The binder covered a surface of the target, a DUF3291 domain-containing protein from Alphaproteobacteria, where a helix lies beside strands and loops, mixing hydrophobic side chains with charged ones.

Target sequence: MAIVSITRFRLRSVRFVPLFYIHAHRIIAQIRKAEGHLAGAVRREGDLAYWTVTVWRDAIAMQAFAASGAHRSAMPHLQDWCSEAGMVRWVQEGSDLPDWAQAAHRLQHEGRASTLRHPGPRHAGHTYPAPPEGYDMRF

The starting design, a 77-residue minibinder, was the first template, meaning the best design so far: MKKKKKKTKKERKKEESLEIFKFFYNDMQDLLKRIKYQLKKAKKKGDKKKVKELEKESKFLRFMAKILKKYFKIYLK

Structure prediction before any mutation:
């Protein structure tokens, strides 16, 4: 059994992009070394929105990653920079990455909106179409 | 599969960094295309405040994309 975590978020302005890229690079480096990390990917939606998926051996491993290092350091900034941020988690057999249609469906029906300092009008509903076809950067 | 050789830690880190740079460079190109479209619409509507904002954002992203492309090219050699 494995835990899947989906996050979809949107930056509220291009001015945050350089620092966002720096934090994202560091978080990916952290994930690649994280104990219990099984698989991960990020897909660009466009217009400052991103979909991430991570798959973990168990909740302890996922929580240890989330509460430490670059991820912990970045979260206050992302809470300030984002106009939308939704998340969903579920347990599945095996460590295969879900497809993005499944991710969007689960986010809509089982997910929740993360706490943001500057939420946009679509934030509370956490309902978004699956991202368009494109390249998944794996980690 | 290519001829198998043991990759150093430095070589693996370089490959991972190049993948990330490519991903972000493509992200910036997509953002610039959207801003170009939005700029045309704002000019057509005469929304001077929006035009000024979009032009500033476009110039910022073009500069950042040039820096990333130059850095990426150095890493490819």
């Amino acid at each position: 059994m494995a835990i899947v975590s989906i996050t979809r978020f949107r930056l509220r302005s291009v001015r945050f992009v350089p620092l966002f890229y720096i934090h994202a690079h560091r978080i990916i480096a952290q994930i690649r070394k994280a104990e219990g990390h099984l698989a991960g990917a990020v897909r660009r939606e466009g217009d400052l929105a991103y979909w991430t998926v991570t798959v973990w051996r168990d909740a302890i491993a996922m929580q240890a990653f989330a509460a430490s290092g670059a991820h912990r350091s970045a979260m206050p900034h992302l809470q300030d920079w984002c106009s939308e941020a939704g998340m969903v988690r579920w347990v599945q057999e095996g460590s295969d990455l879900p497809d993005w249609a499944q991710a969007a469906h689960r986010l809509q029906h089982e997910g929740r909106a993360s706490t943001l300092r500057h939420p946009g009008p679509r934030h509370a509903g956490h309902t978004y179409p699956a991202p368009p076809e494109g390249y998944d950067m794996r980690f | 599969m290519k001829k198998k050789k043991k990759k150093t830690k430095k070589e693996r880190k370089k490959e991972e960094s190049l993948e990330i740079f490519k991903f972000f460079y493509n992200d910036m190109q997509d953002l610039l295309k959207r801003i170009k479209y939005q700029l045309k619409k704002a000019k057509k509507k005469g929304d001077k405040k929006k035009v000024k904002e979009l032009e500033k954002e476009s110039k910022f992203l073009r500069f950042m994309a040039k820096i990333l492309k130059k850095y990426f090219k150095i890493y490819l050699k």

The binder's first helix ran from the target's R32, past its H25 and Y21, to its D47 and L48. The second helix rested on the target's V14 and P18. All structures and outcomes here were computed rather than measured, so every judgment of binding is a prediction.

Trial 1, S17D/E19Y/M28A/E57F, scored below the template. The binder's D17 gained a hydrogen bond to the target's H25, but its uncharged Y19 gave up the salt bridge to the target's R32. The small A28 no longer packed against the target's Y21. These losses may have outweighed the gain.

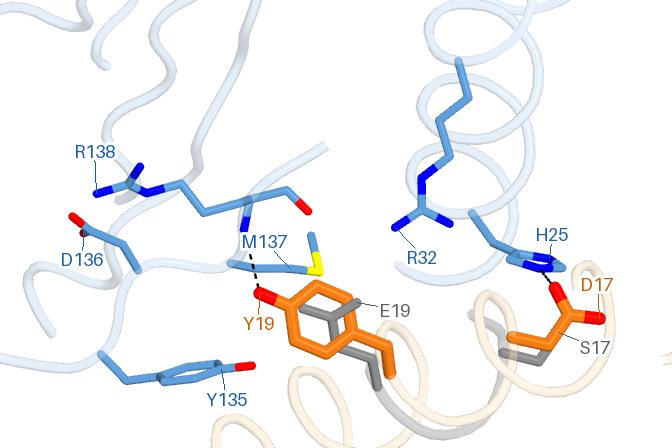
E19→Y and S17→D near the target's H25, R32, Y135 and M137, with old side chains gray, new ones orange and target residues blue. These views use one predicted model apiece and draw its polar contacts as dashes; the text follows the consensus of the predictions, so the two can differ.

In trial 2, E16P/F23M/L61M came out behind in the prediction, and the pose shifted. The binder's F23 had lain against the target's V42, R44, Y135 and M137, and methionine lost the R44 and Y135 contacts. Proline at 16 forfeited a salt bridge to the target's R32 and may have strained the helix.

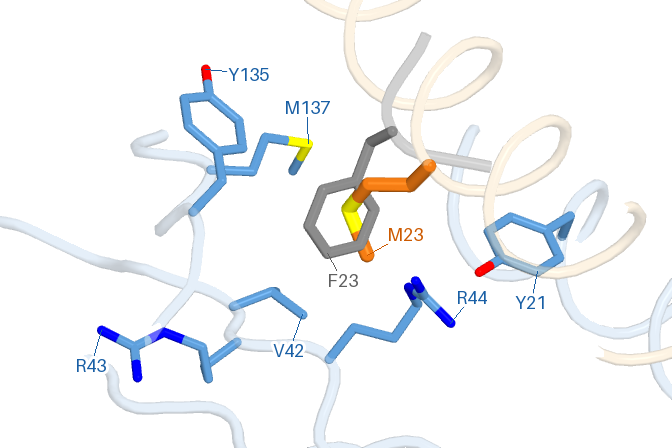
F23→M among the target's V42, R44, Y135 and M137.

Trial 3 tried E19D/I20M/D30S/L31H and scored below the template. Aspartate at 19 kept the charge but, being shorter, no longer bridged to the target's R32. The binder's S30 reduced a salt bridge with the target's R44 to a hydrogen bond. Its H31 hydrogen-bonded to the target's Y50, but put a polar ring among hydrophobic neighbors.

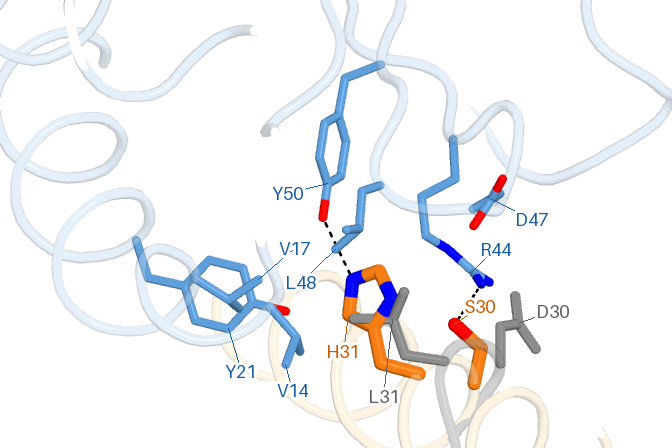
L31→H and D30→S near the target's R44, L48 and Y50.

I20T/N26A/D27T, in trial 4, also scored below it. The binder's D27 had hydrogen-bonded to the target's Y21 and Y50 and packed against R44, whereas threonine kept only the Y50 bond. The smaller side chain at 20 lost touch with the target's I28.

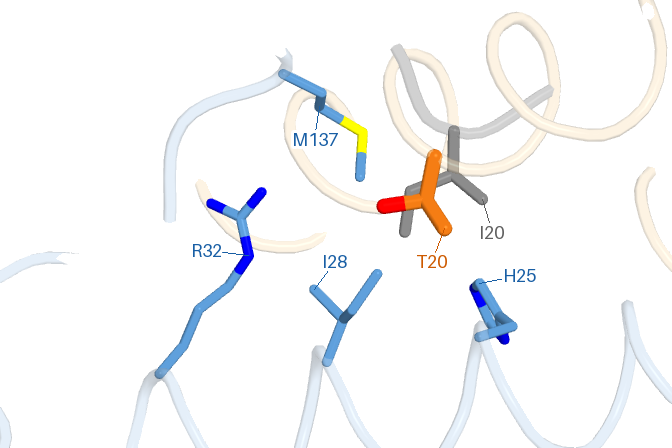
I20→T beside the target's H25, I28 and M137.

Trial 5, L31F/R34Y/E57K/F60M, came out far behind in the prediction. The binder's F31 kept leucine's partners, but tyrosine at 34 abandoned the salt bridge to the target's D47. On the second helix, positions 57 and 60 let go of the target's V14 and P18 respectively, so neighboring supports probably weakened together.

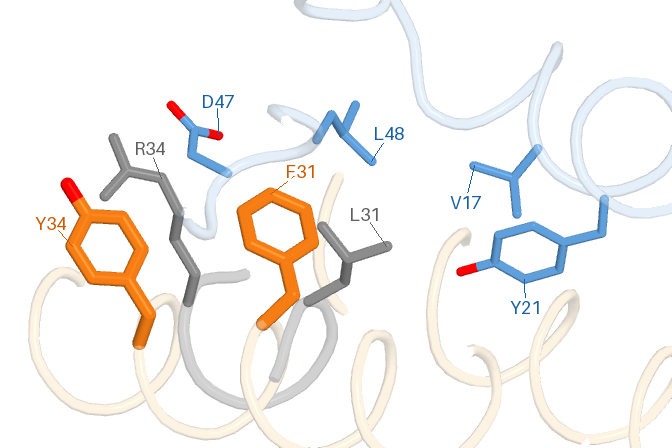
L31→F and R34→Y near the target's D47 and L48.

With K6G/E16R/K22E/L76Q, trial 6 scored about level, and the template stayed. Only position 16 touched the target. Arginine there put a like charge beside the target's R32 at no evident cost, suggesting that the original salt bridge was dispensable.

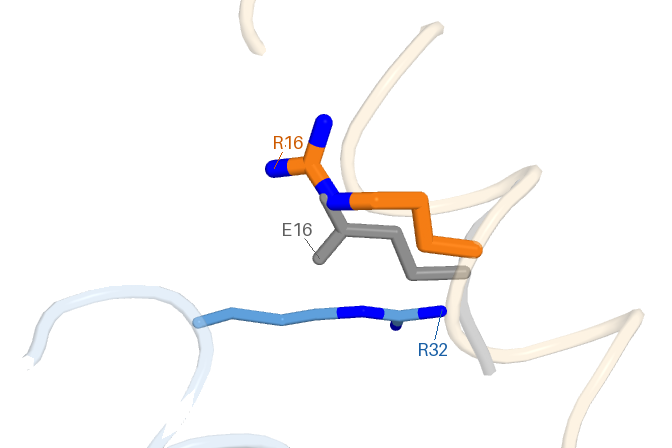
E16→R beside the target's R32.

Trial 7, E16K/D30L/R34K, was likewise about even and was not kept. The binder's K34 preserved the salt bridge to the target's D47, as another long cation could. Its L30 exchanged the bridge to the target's R44 for packing, perhaps offset by new hydrogen bonds elsewhere.

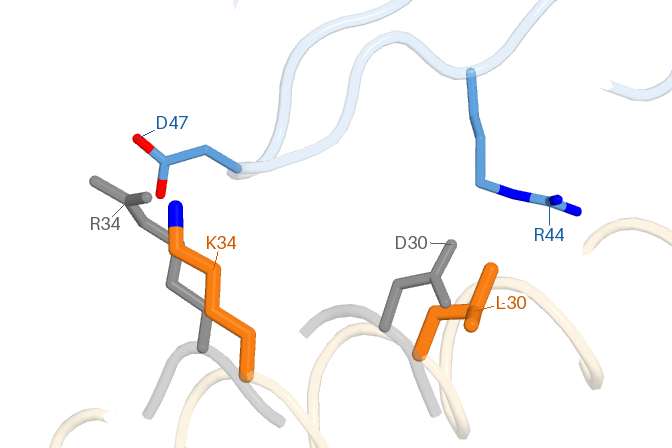
R34→K and D30→L beside the target's D47 and R44.

Trial 8 introduced M1S/S17F/I20T and scored above the template. Serine at 17 had only grazed the target's H25, whereas phenylalanine packed against it, and the binder's F21 gained a backbone hydrogen bond to the same histidine. That fuller coverage may explain the result, though no substitution was isolated, and I20→T had also appeared in trial 4. This design became the template.

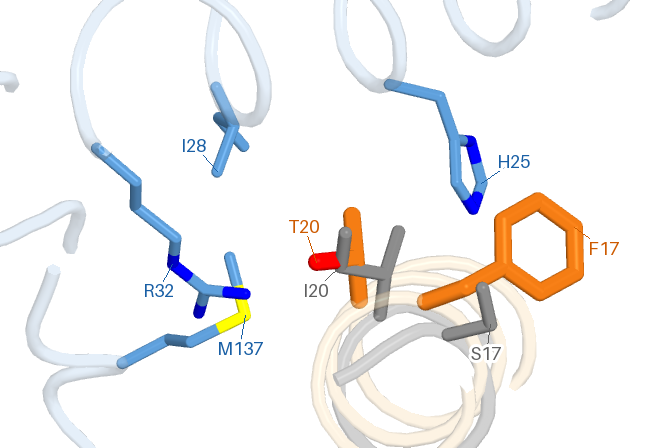
I20→T and S17→F around the target's H25, I28 and M137.

In trial 9, K13Y/F24K/D30E scored far below the new template. The binder's F24 had packed against the target's F20, Y21 and A24, and lysine kept only Y21, bringing a charge to a largely hydrophobic spot. The longer acid at 30 missed the salt bridge to the target's R44, and the binder's E19 lost its own to R32.

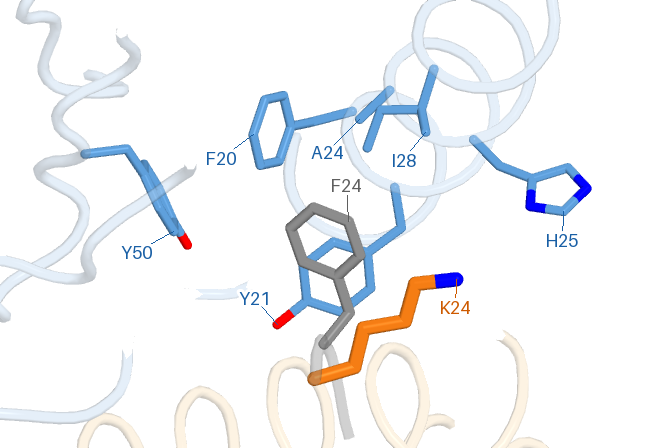
F24→K facing the target's F20, Y21 and A24.

F23L/D27T/M28L/I35R put trial 10 far behind in the prediction. Leucine at 23 lost the target's V42, R44 and Y135, and threonine at 27 retained only a hydrogen bond to its Y21. A new salt bridge from the binder's R35 to the target's D47 apparently could not compensate for the thinner center.

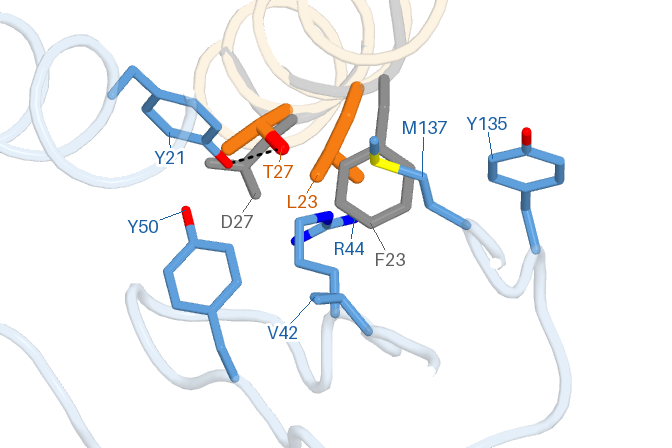
F23→L and D27→T near the target's Y21, V42, R44 and Y50.

Trial 11, F21V/F23D/L31F, scored far below the template, with a shifted pose. Aspartate at 23 touched only the target's R44, leaving the hydrophobic surface of V42 and M137 without its ring. Valine at 21 lost contact with the target's H25.

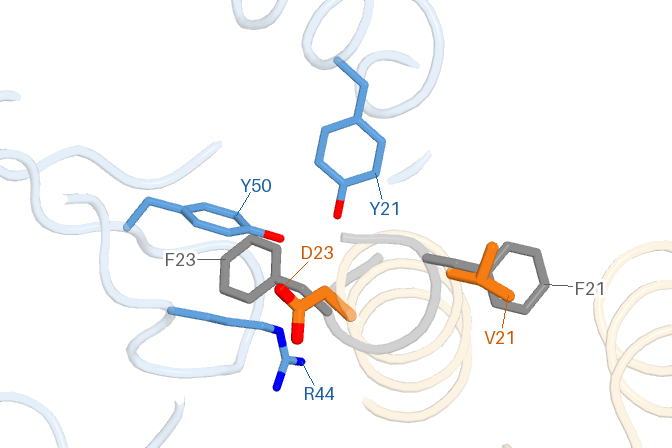
F23→D and F21→V near the target's Y21, R44 and Y50, with the old binder laid onto the new pose.

For trial 12, F21Y/F60L/L61F came out behind in the prediction. The binder's F60 had covered the target's V14, R15 and P18, while leucine only brushed R15. The larger F61 reached more of that patch, seemingly without making up the difference, and tyrosine at 21 lost the target's H25.

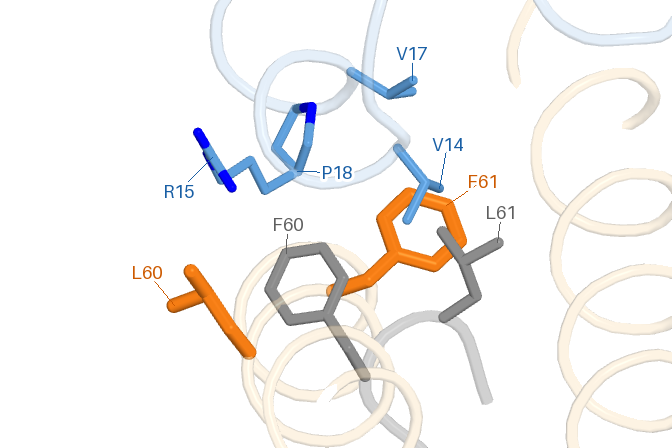
L61→F and F60→L against the target's V14, R15, V17 and P18.

Trial 13 made K13E/E16Y/N26Y and scored below the template. The substitution at 13 removed a like charge near the target's K33, and the binder's Y16 still packed on the target's R32. However, neither position 16 nor the binder's E19 now formed a salt bridge to that arginine, a possible cause.

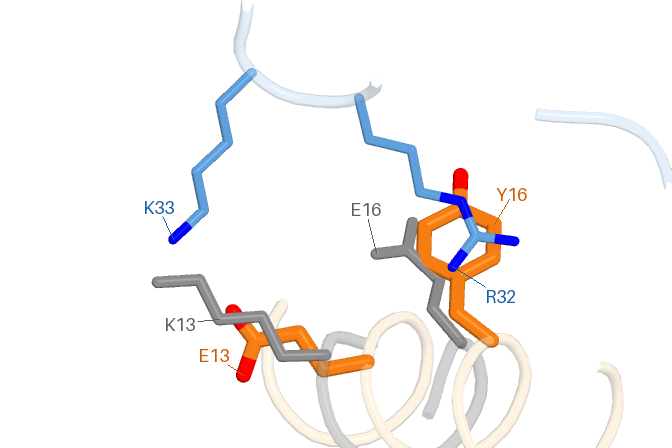
E16→Y and K13→E near the target's R32 and K33.

F23L/F24L/D27G/E57K, in trial 14, scored far below it, and no reliable pose emerged. There were thus no new contacts to read. Shrinking both central rings while deleting the side chain that hydrogen-bonded to the target's Y21 and Y50 plausibly removed too much at once.

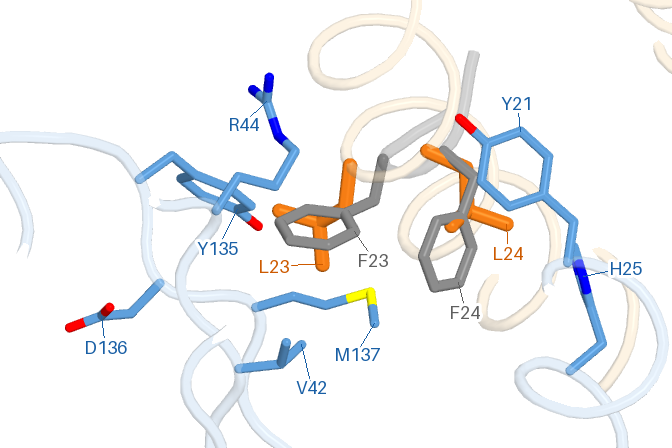
F24→L and F23→L near the target's Y21, V42 and M137, with the variant laid onto the earlier pose.

Trial 15, T20I/F24T/D27Y/L31I, came out far behind in the prediction, again without a trustworthy placement. Threonine offers little of the surface that the binder's F24 had laid on the target's helix, and tyrosine may have been too bulky for the space between the target's Y21, R44 and Y50.

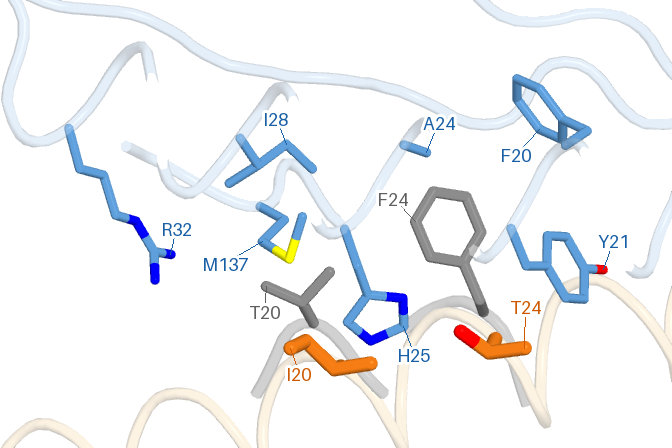
F24→T and T20→I near the target's Y21, H25 and I28, with the variant laid onto the earlier pose.

In trial 16, F23Y/N26L/D30E/F60Y scored far below the template. Both tyrosines kept their predecessors' packing, the one at 23 added hydrogen bonds to the target's backbone, and the binder's E30 still bridged to the target's R44. Some contacts faded at binder positions 20, 21 and 24, but the contacts do not explain so large a drop.

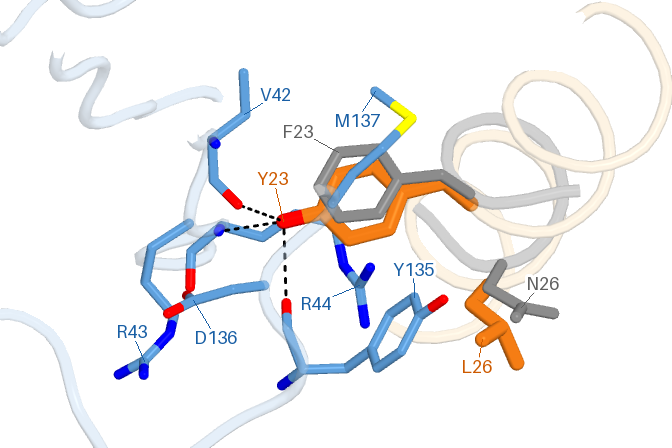
F23→Y and N26→L near the target's V42, R44, Y135 and M137.

Trial 17, E16Y/F24L/K41E/E57D, came out ahead in the prediction and became the template. Leucine at 24 packed only on the target's Y21, which the binder's F23 now also reached, and the binder's T20 gained a hydrogen bond to the target's H25. Unlike in trial 13, Y16 left the bridge from the binder's E19 to the target's R32 intact. The binder's F17 and F21 lost their hold on H25, so the gain has no clear single cause. Both E16→Y and F24→L had appeared in losing variants, a reminder that a group's outcome does not judge each member.

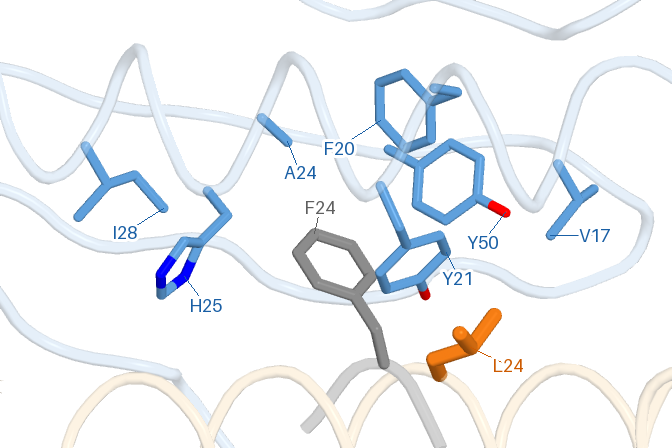
F24→L beside the target's F20, Y21, A24 and H25.

With D30I/L31M/I35A/K56R, trial 18 scored below that template. Isoleucine at 30 traded the salt bridge to the target's R44 for packing, and methionine at 31 moved from the target's D47 toward V17 while keeping L48. Since leucine at 30 had been tolerated in trial 7, the lost bridge alone is an uncertain explanation.

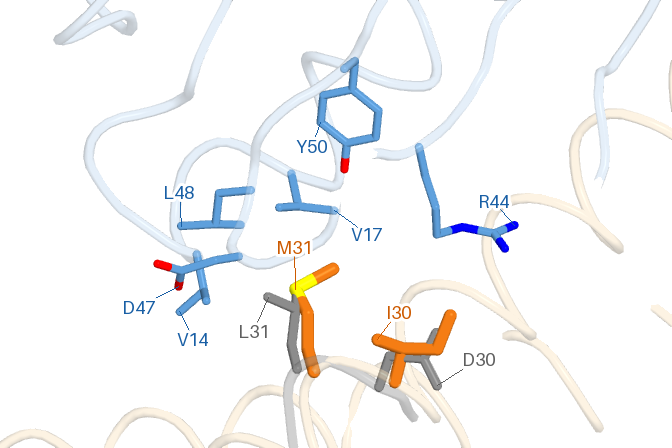
L31→M and D30→I near the target's V17, R44, D47 and L48.

The best design overall was that of trial 17, which carried M1S/S17F/I20T and E16Y/F24L/K41E/E57D. It scored above the start and had a confidently predicted interface.

Final sequence: SKKKKKKTKKERKKEYFLETFKFLYNDMQDLLKRIKYQLKEAKKKGDKKKVKELEKDSKFLRFMAKILKKYFKIYLK

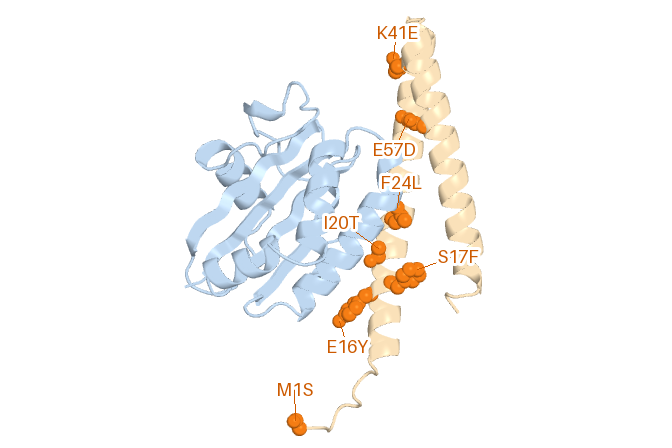
The final complex, with the target pale blue, the binder pale orange and side chains that differ from the start as orange spheres.

For this target, the predictions favored a center built on the binder's F23, against the target's V42, R44, Y135 and M137, and its D27, hydrogen-bonded to the target's Y21 and Y50. Every variant that changed either scored lower, as did those changing the binder's L31, beside the target's L48, or its F60, over V14 and P18. All these substitutions came in groups, so individual blame remains an inference.

Around that center, the predictions favored glutamate at 19 for the target's R32, arginine or lysine at 34 for its D47, and, less strictly, aspartate at 30 for its R44. Position 24 suited a hydrophobic phenylalanine or leucine against the target's Y21, threonine at 20 suited its H25, and position 16 accepted varied long or aromatic side chains. The changes to avoid were a charged or small polar residue at 23 or 24, even a near match such as tyrosine at 23, and any loss of the aspartate at 27.